Mutational analysis of a nanobody designed against bacterial 8-oxo-dGTP diphosphatase

Target, 8-oxo-dGTP diphosphatase: MSSSLPTITVVAGLIRQADHWLVCQRRRDAAFALKWEFPGGKVKPGEALQDSLRRELHEELGIDTDIGPERYRTRHHYPEQYTVELIFFDVMVFRGAPQNHVFEQIRWVPLSVLPTLDFLEGDAELIAFLGTAQEPQPSHE

Starting nanobody: QLQLVESGGGLVQAGGSMRLSCAASRNIAYSSVGWHRQAPGKQRELVAKIDASGTYYADSVKGRFTISRDNTKNTVYLQMNSLKVEDTAVYYCAAELPYAKETYWGQGTQVTVSS

Folding the sequences together gives this model.
Amino acid sequence: MSSSLPTITVVAGLIRQADHWLVCQRRRDAAFALKWEFPGGKVKPGEALQDSLRRELHEELGIDTDIGPERYRTRHHYPEQYTVELIFFDVMVFRGAPQNHVFEQIRWVPLSVLPTLDFLEGDAELIAFLGTAQEPQPSHE
Amino acid sequence: QLQLVESGGGLVQAGGSMRLSCAASRNIAYSSVGWHRQAPGKQRELVAKIDASGTYYADSVKGRFTISRDNTKNTVYLQMNSLKVEDTAVYYCAAELPYAKETYWGQGTQVTVSS
């Protein structure tokens, strides 16, 4: 009996302009139809995390990106199936306008809207984290 | 490795009913599980799907086909009623993992609807 299940690494971009985040909705004919996600995908063998994310964002949105620092990392366990390691990078610098190549829709939304959207359950920790960490830099005057 | 085994296919007269089963080698409760079919000379098409988003049915089968899941048996079913000759195809079970977007396919089961 195997005691280990596979762990798959997925990178995603927290693409941001001002206080708005780019979020993407899965197509109605796709797995987990109409669920919302941050754009990204599975890391290929031998590919650096930032390179994987840059490639995925170009493929999905048609933009060239400078990948910023890792903002959040979590593991989500699907009992008796697998574990996904979700790694989220800030993306504040990009060239081009995002184009919807693969989604039902893409939207720029403020932080207050994120918890109202129907994300995959593994994103819940990130969204809660953004709610607590999305404070403006303290400005004590 | 996740394995999917379809069963329940065969020959049936138009207007009849048939139930397909997809037995998984391990837990698929968190997967997107779908039935696809491929008729001769046509591309494989999604027929029905069940996952955390709910159920999906292709327009051609709405009201006639029902997908359901029994997680205690790691099994997904396709109940096919009011079968038409146009439903003749090889039916494939597929499971897709959340986030990873990897799809695991069964071997397929033939459904033949005679007039």

The site spanned two target loops and a neighbouring pocket, with residues numbered sequentially along each chain, not by an antibody scheme. The binder's CDR1 lay along target Tyr78 to Gln81, and CDR2 covered the target loop from Ala30 to Ala33. CDR3 reached into a pocket formed by target Val10, Val84, Leu86 and Leu120, bordered by the charged Arg26, Glu37, Lys42, Glu60 and Asp123. All structures and binding effects described here were predicted by a model, and none was measured. Each round mutated the incumbent, the best design up to that point.

Round 1 tested Ala29→Thr/Ser53→Phe. Ala29 only grazed target Gln81, while Ser53 lay against target Phe32 and Ala33 and hydrogen-bonded to the Ala33 backbone. The variant ranked far worse and was discarded. Thr29 made a backbone hydrogen bond to Gln81, and Phe53 met target Phe32 and Lys35. An aromatic ring may have been too bulky beside this loop, although the two effects were not separated.

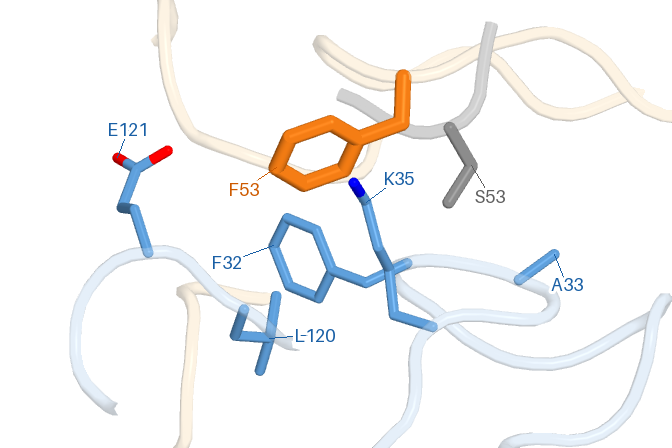
Ser53→Phe near target Phe32, Ala33 and Lys35, with the old side chain in gray, the new one in orange and target residues in blue. Throughout, dashed lines are the polar contacts of just the one model drawn; the text goes by what most predictions agree on, which may be fewer bonds.

Round 2 introduced Tyr99→Ala/Lys101→Arg. Tyr99 occupied the hydrophobic pocket and hydrogen-bonded to target Gly122 and Asp123, and Lys101 formed a salt bridge with target Glu60 close to Arg26. Predicted affinity fell sharply. The model could not place the variant reliably, plausibly because a methyl group could replace neither the bulk nor the hydrogen bonding of tyrosine, though Arg101 may have contributed.

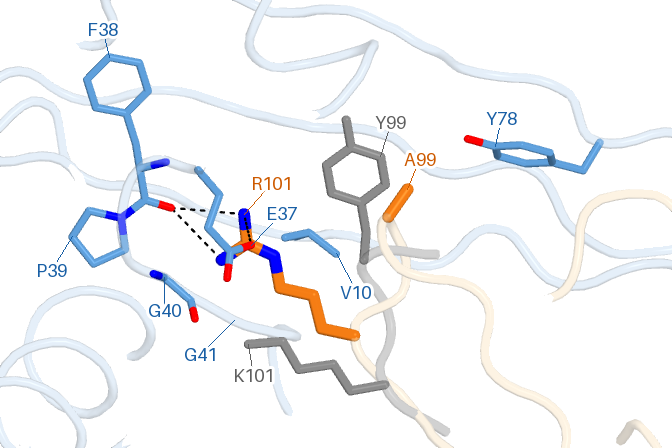
Tyr99→Ala/Lys101→Arg, with target Val10, Glu37, Gly40 and Tyr78.

In round 3, Tyr99→Ile/Lys101→Tyr replaced the same pocket residue and the same partner of target Glu60. This pair underperformed the starting design in silico. Ile99 touched target Tyr78, Val84 and Leu86 but made no hydrogen bonds. Tyr101 contacted target Val10, Gly41 and Lys42 and bonded to the Gly40 backbone. These contacts apparently did not compensate for the lost interactions with the target's acidic side chains.

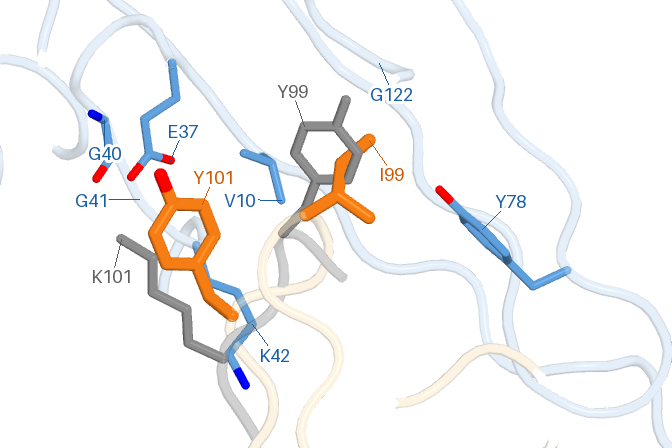
Tyr99→Ile/Lys101→Tyr among target Val10, Gly40, Gly41, Lys42 and Tyr78.

Round 4 examined Asn27→Ser/Leu97→Trp. Asn27 bonded to the backbone of target Pro79 and touched Glu80 and Gln81, while Leu97 rested on target Tyr82. The ranking was essentially unchanged, and the incumbent was kept. Both new residues hydrogen-bonded to Gln81, but binder Ser31 lost its own bond to that residue, so gains and losses may have cancelled.

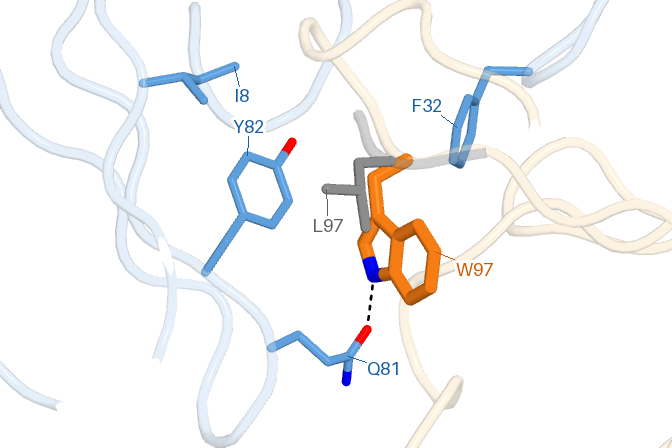
Leu97→Trp beside target Ile8, Phe32, Gln81 and Tyr82.

Round 5 applied Asn27→Tyr/Tyr99→Trp, changing the contact with target Pro79 to Gln81 together with the pocket residue. By the model, this variant was much less likely to bind. Tyr27 touched only target Glu80. Trp99 retained the hydrophobic contacts and a bond to the target Asp123 side chain, but not those to the Gly122 and Asp123 backbone. The larger indole may have fitted this polar edge poorly, although the losses at binder position 27 could also have mattered.

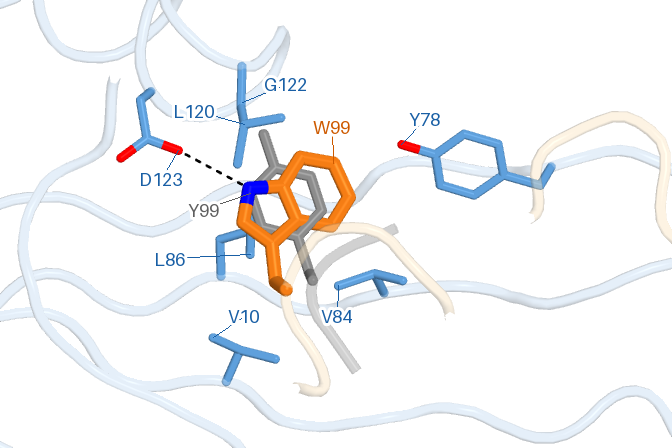
Tyr99→Trp among target Val10, Val84, Leu86, Leu120 and Asp123.

Round 6 tested Ser53→Thr/Ala100→Pro. Ser53 contacted target Phe32 and Ala33, and Ala100 touched target Ile8. Predicted affinity rose, and the variant became the incumbent. Thr53 gave up the Ala33 hydrogen bond and lay against target Phe32 and Lys35, while Pro100 reached target Lys42 as well as Ile8. Binder Pro98 and Lys101 gained a backbone hydrogen bond and a packing contact, respectively, with target Arg26. Proline restricts backbone rotation and may have held CDR3 in a suitable shape, but either mutation could have supplied the gain.

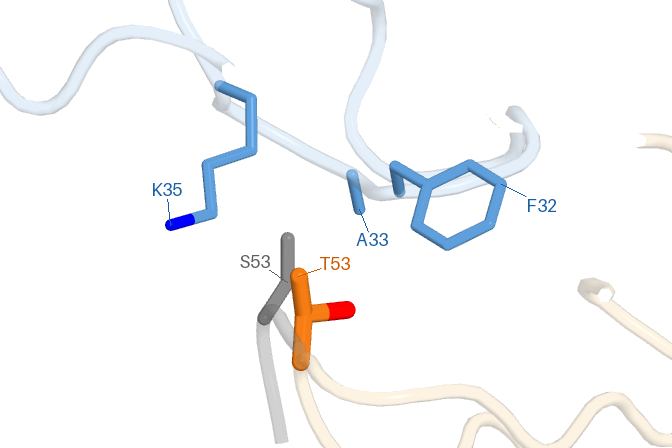
Ser53→Thr beside target Phe32, Ala33 and Lys35.

Round 7 made the single mutation Thr53→Tyr, at the contact with target Phe32 and Lys35. It was expected to hurt binding severely. Tyr53 touched the same residues, so the contacts did not explain the drop. Together with Phe53 in round 1, the result suggested that this position tolerated large aromatic side chains poorly.

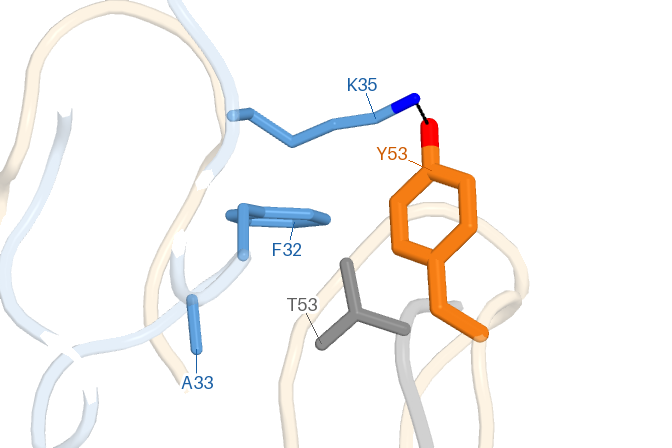
Thr53→Tyr beside target Phe32, Ala33 and Lys35.

Round 8 combined Ser32→Trp/Leu97→Thr. Binder Ser32 sat against target Ala31 and Phe32, and Leu97 against target Tyr82. The design ranked far below the incumbent, and no dependable binding geometry emerged. Tryptophan may have crowded a space suited to serine, while the shorter, more polar threonine may have covered the Tyr82 ring less well.

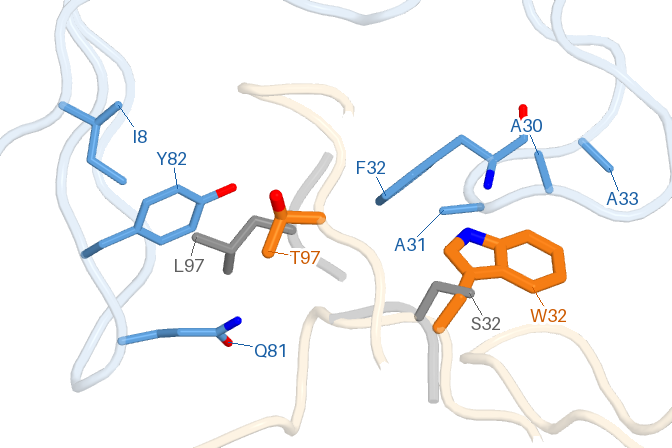
Ser32→Trp/Leu97→Thr, with target Ala31, Phe32, Gln81 and Tyr82.

Round 9 introduced Tyr99→Arg/Pro100→Ile. Tyr99 still occupied the pocket and bonded to target Gly122 and Asp123, and Pro100 touched target Ile8 and Lys42. Predicted affinity fell. Arg99 lay along target Val84, Leu86 and Leu120 and formed a salt bridge with Asp123, while Ile100 touched target Ile8 and Tyr82. The contacts with target Arg26 gained in round 6 disappeared, consistent with CDR3 shifting once the proline was removed.

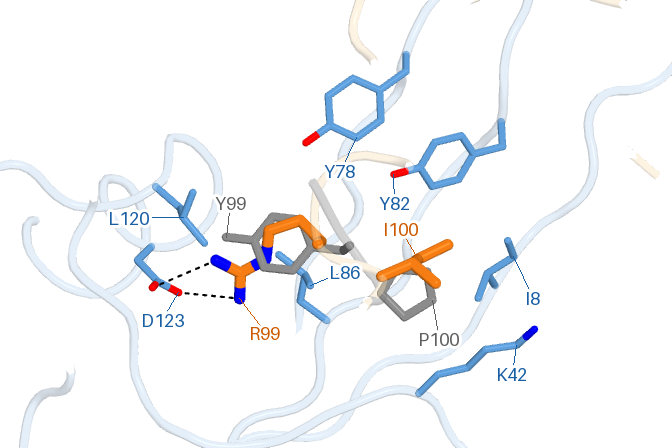
Tyr99→Arg/Pro100→Ile among target Ile8, Lys42, Tyr82, Leu120 and Asp123.

In round 10 the mutations were Ile28→Leu/Tyr30→Ala. Ile28 had only marginal contact with target Gln81, whereas Tyr30 lay across target Tyr78, Pro79 and Gln81 and bonded to Gln81 through its backbone. The variant ranked worse. Leu28 remained peripheral, and Ala30 kept only the Tyr78 contact. Loss of the broad aromatic surface seemed the likelier cause.

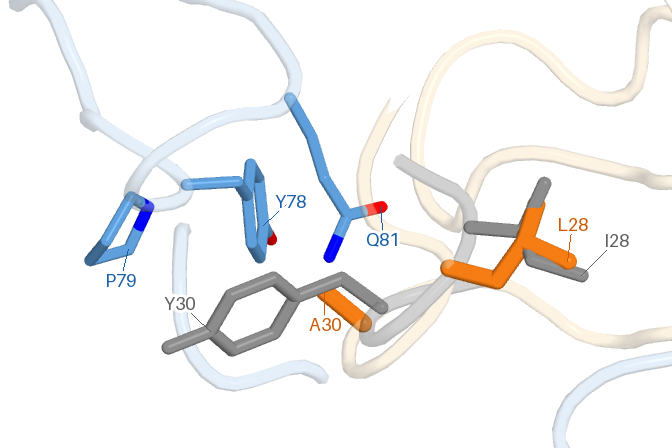
Ile28→Leu/Tyr30→Ala beside target Tyr78, Pro79 and Gln81.

Round 11 examined Lys49→Tyr/Tyr99→Gln. Lys49 touched target Ala30 and Ala31 and bonded to the Ala30 backbone, while Tyr99 filled the pocket. The pair underperformed by a wide margin in silico. Tyr49 reproduced the lysine's contacts. Gln99 hydrogen-bonded to target Tyr78, Gly122 and Asp123 but no longer touched Val84 or Leu86. Neutral hydrogen bonds may have been insufficient without that hydrophobic packing, though a cost from the ring at position 49 could not be excluded.

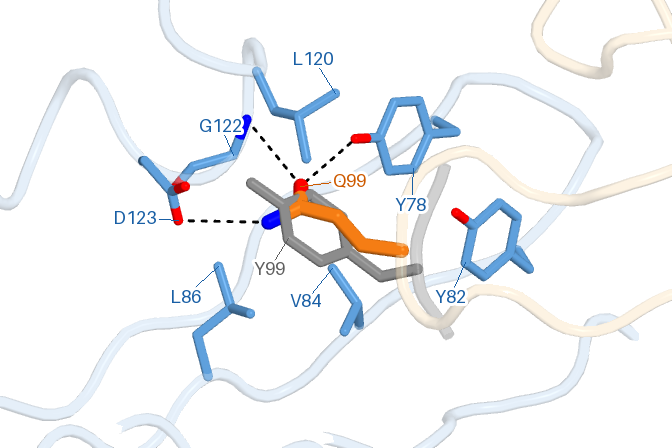
Tyr99→Gln among target Tyr78, Val84, Leu86, Gly122 and Asp123.

Round 12 applied Ser32→Thr/Pro98→Ala. Binder Ser32 adjoined target Ala31 and Phe32, and Pro98 nestled among target Phe32, Tyr78 and Tyr82 with its backbone bonded to Arg26. Modelled binding became much less likely, and the complex could not be predicted with confidence. Proline packs well on aromatic rings and stiffens loops, so alanine may have sacrificed both properties. The extra methyl of Thr32 may also have caused crowding.

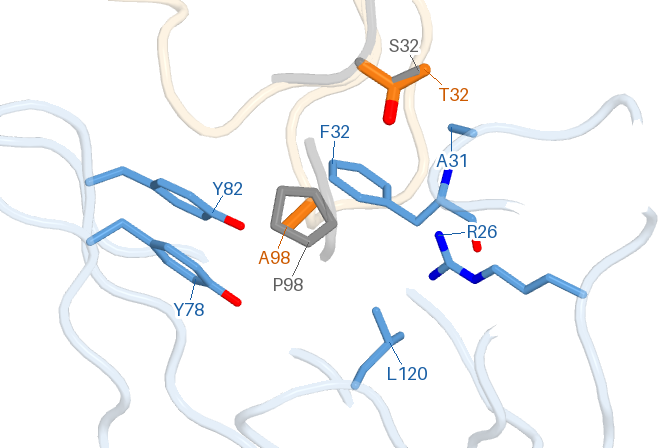
Ser32→Thr/Pro98→Ala laid onto the earlier design's pose, with target Arg26, Ala31, Phe32, Tyr78 and Tyr82.

Round 13 tested Tyr99→Arg alone. The tyrosine contacted target Val84, Leu86 and Leu120 and bonded to Gly122 and Asp123. The variant outperformed the incumbent in silico and replaced it. Arg99 lay against target Val10, Leu86 and Leu120 and formed salt bridges with Glu37 and Asp123. Its aliphatic stem probably suited the hydrophobic wall while its charged tip paired with the acids, outweighing repulsion from nearby target Arg26. Because this design differed from that of round 9 only at position 100, the earlier decline was attributable to Pro100→Ile.

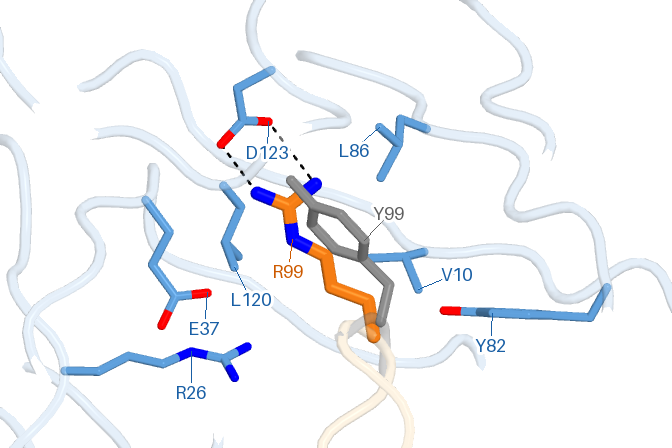
Tyr99→Arg among target Val10, Arg26, Glu37, Leu86, Leu120 and Asp123.

Round 14 combined Pro100→Leu/Glu102→Asp. Pro100 now touched target Ile8, Val10 and Lys42, and Glu102 formed a salt bridge with that lysine. Predicted affinity dropped steeply, and the binder's placement was uncertain. Leucine may have loosened the loop, and the shorter aspartate may have struggled to reach Lys42.

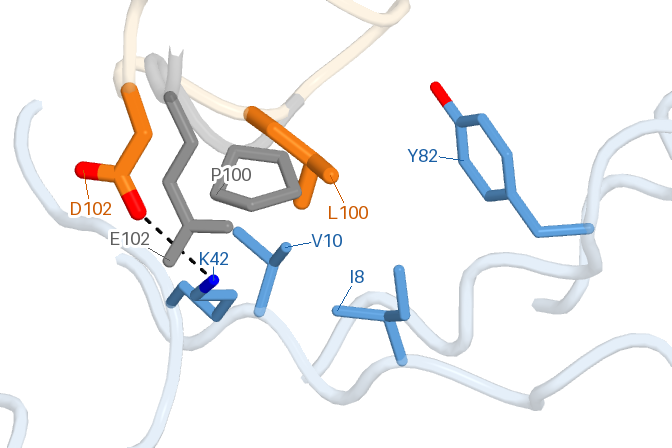
Pro100→Leu/Glu102→Asp, with target Ile8, Val10, Lys42 and Tyr82.

In round 15, Arg99→Trp replaced the residue bridging target Glu37 and Asp123. The variant ranked far worse and yielded no reliable model of the complex. As round 5 had suggested, a rigid, uncharged indole seemed a poor match for a pocket with an acidic edge.

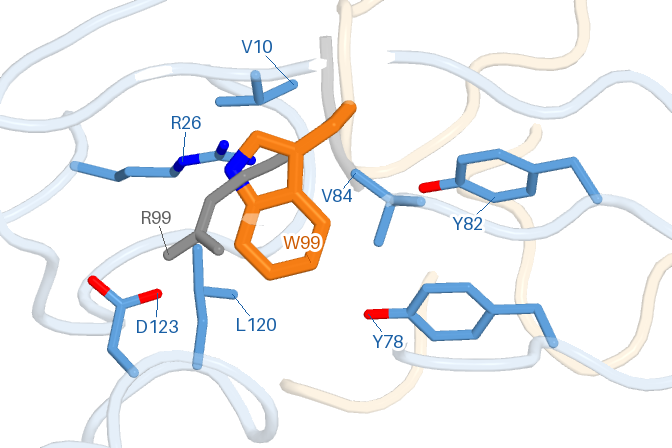
Arg99→Trp among target Val10, Arg26, Tyr78, Leu120 and Asp123.

Round 16 introduced Asp51→Phe/Pro98→Lys. Asp51 touched target Phe32 and hydrogen-bonded to its backbone, while Pro98 met target Phe32, Tyr78 and Tyr82. The pair was expected to hurt greatly, and the model settled on no clear binding mode. The phenylalanine side chain could not have preserved the hydrogen bond, and lysine would probably have put a flexible positive charge among aromatic rings near target Arg26.

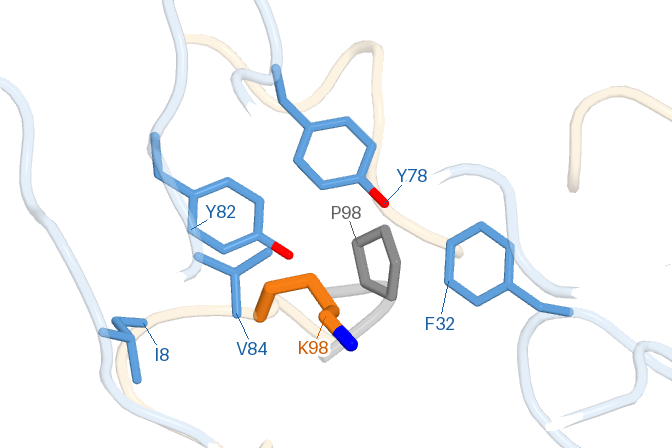
Pro98→Lys laid onto the earlier design's pose, with target Phe32, Tyr78 and Tyr82.

Round 17 examined Val33→Leu/Lys49→Met. Binder Val33 had no persistent contact with the target, and Lys49 lay on target Ala30 and Ala31, bonding to the Ala30 backbone. The variant was more likely to bind, by the model, and became the incumbent. Met49 kept the packing without the hydrogen bond, and Leu33 stayed off the interface, so no new contact explained the gain. Methionine may have been cheaper to bury against alanines than a charged lysine, or leucine may have improved the nanobody's internal packing.

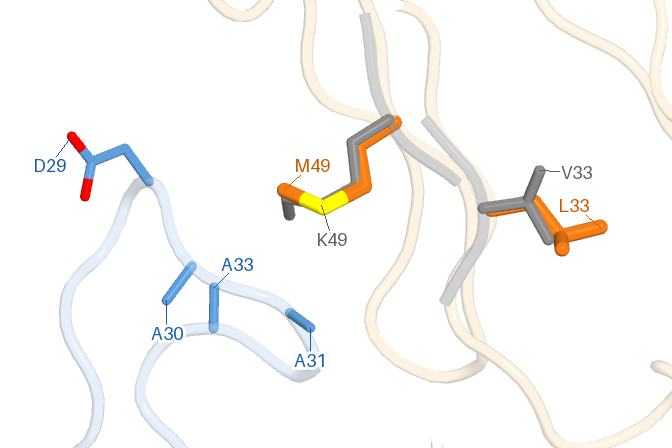
Val33→Leu/Lys49→Met, with target Asp29, Ala30, Ala31 and Ala33.

Round 18 applied Tyr30→Phe/Leu97→Ile. Tyr30 covered target Tyr78, Pro79 and Gln81, and Leu97 touched target Tyr82. Predicted affinity fell markedly. Both new residues kept their predecessors' contacts, but Tyr82 lost its packing with binder Pro98 and its hydrogen bond to the Arg99 backbone. The β-branched isoleucine may have displaced CDR3, although a role for the missing tyrosine hydroxyl remained possible.

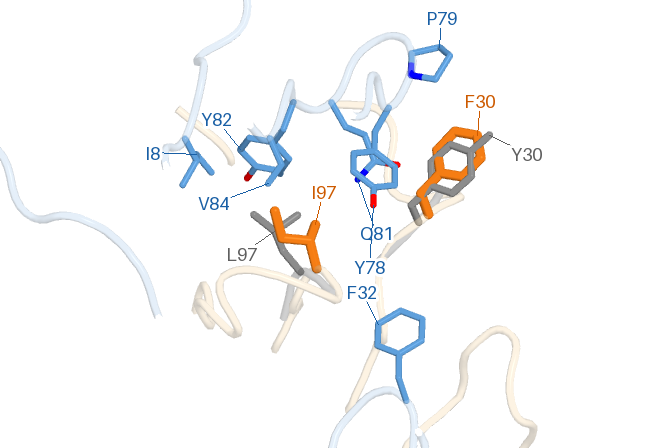
Tyr30→Phe/Leu97→Ile beside target Tyr78, Pro79, Gln81 and Tyr82.

The best design overall came from round 17 and carried Val33→Leu/Lys49→Met/Ser53→Thr/Tyr99→Arg/Ala100→Pro. It ranked far better than the starting nanobody, and its interface was predicted with confidence.

Final nanobody: QLQLVESGGGLVQAGGSMRLSCAASRNIAYSSLGWHRQAPGKQRELVAMIDATGTYYADSVKGRFTISRDNTKNTVYLQMNSLKVEDTAVYYCAAELPRPKETYWGQGTQVTVSS

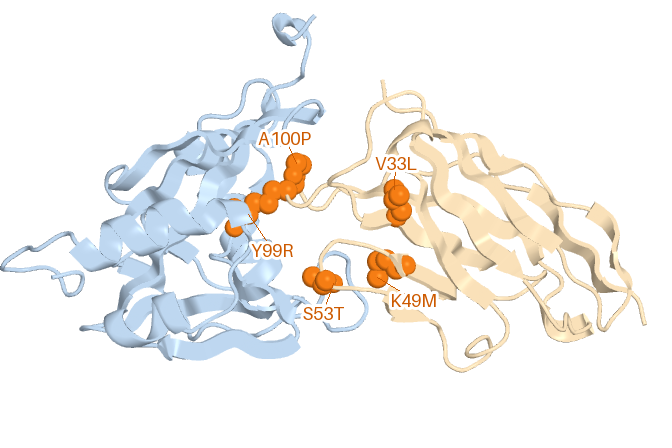
The final complex, with the target in pale blue, the binder in pale orange and side chains that differ from the start as orange spheres.

The predictions favored a binder anchored by Pro98, Arg99 and Pro100 in CDR3. The clearest preferences were at position 99, for a long cationic side chain that crossed the hydrophobic pocket to reach target Glu37 and Asp123, and at position 100, for proline over isoleucine. Pro98 and Leu97 met the target's aromatic residues, Lys101 paired with target Glu37 and Glu60, and Glu102 with target Lys42. Outside CDR3, the favored arrangement placed Tyr30 across target Tyr78, Pro79 and Gln81, the compact polar Ser32, Asp51 and Thr53 around target Phe32, and the nonpolar Met49 against target Ala30 and Ala31.

The model most directly disfavored tryptophan at binder position 99 and tyrosine at 53. Paired mutations, which assigned cause less securely, also argued against smaller neutral residues at 99, removal of either CDR3 proline, larger side chains at 32 or 51, β-branched residues at 97, and replacement of Tyr30, Lys101 or Glu102.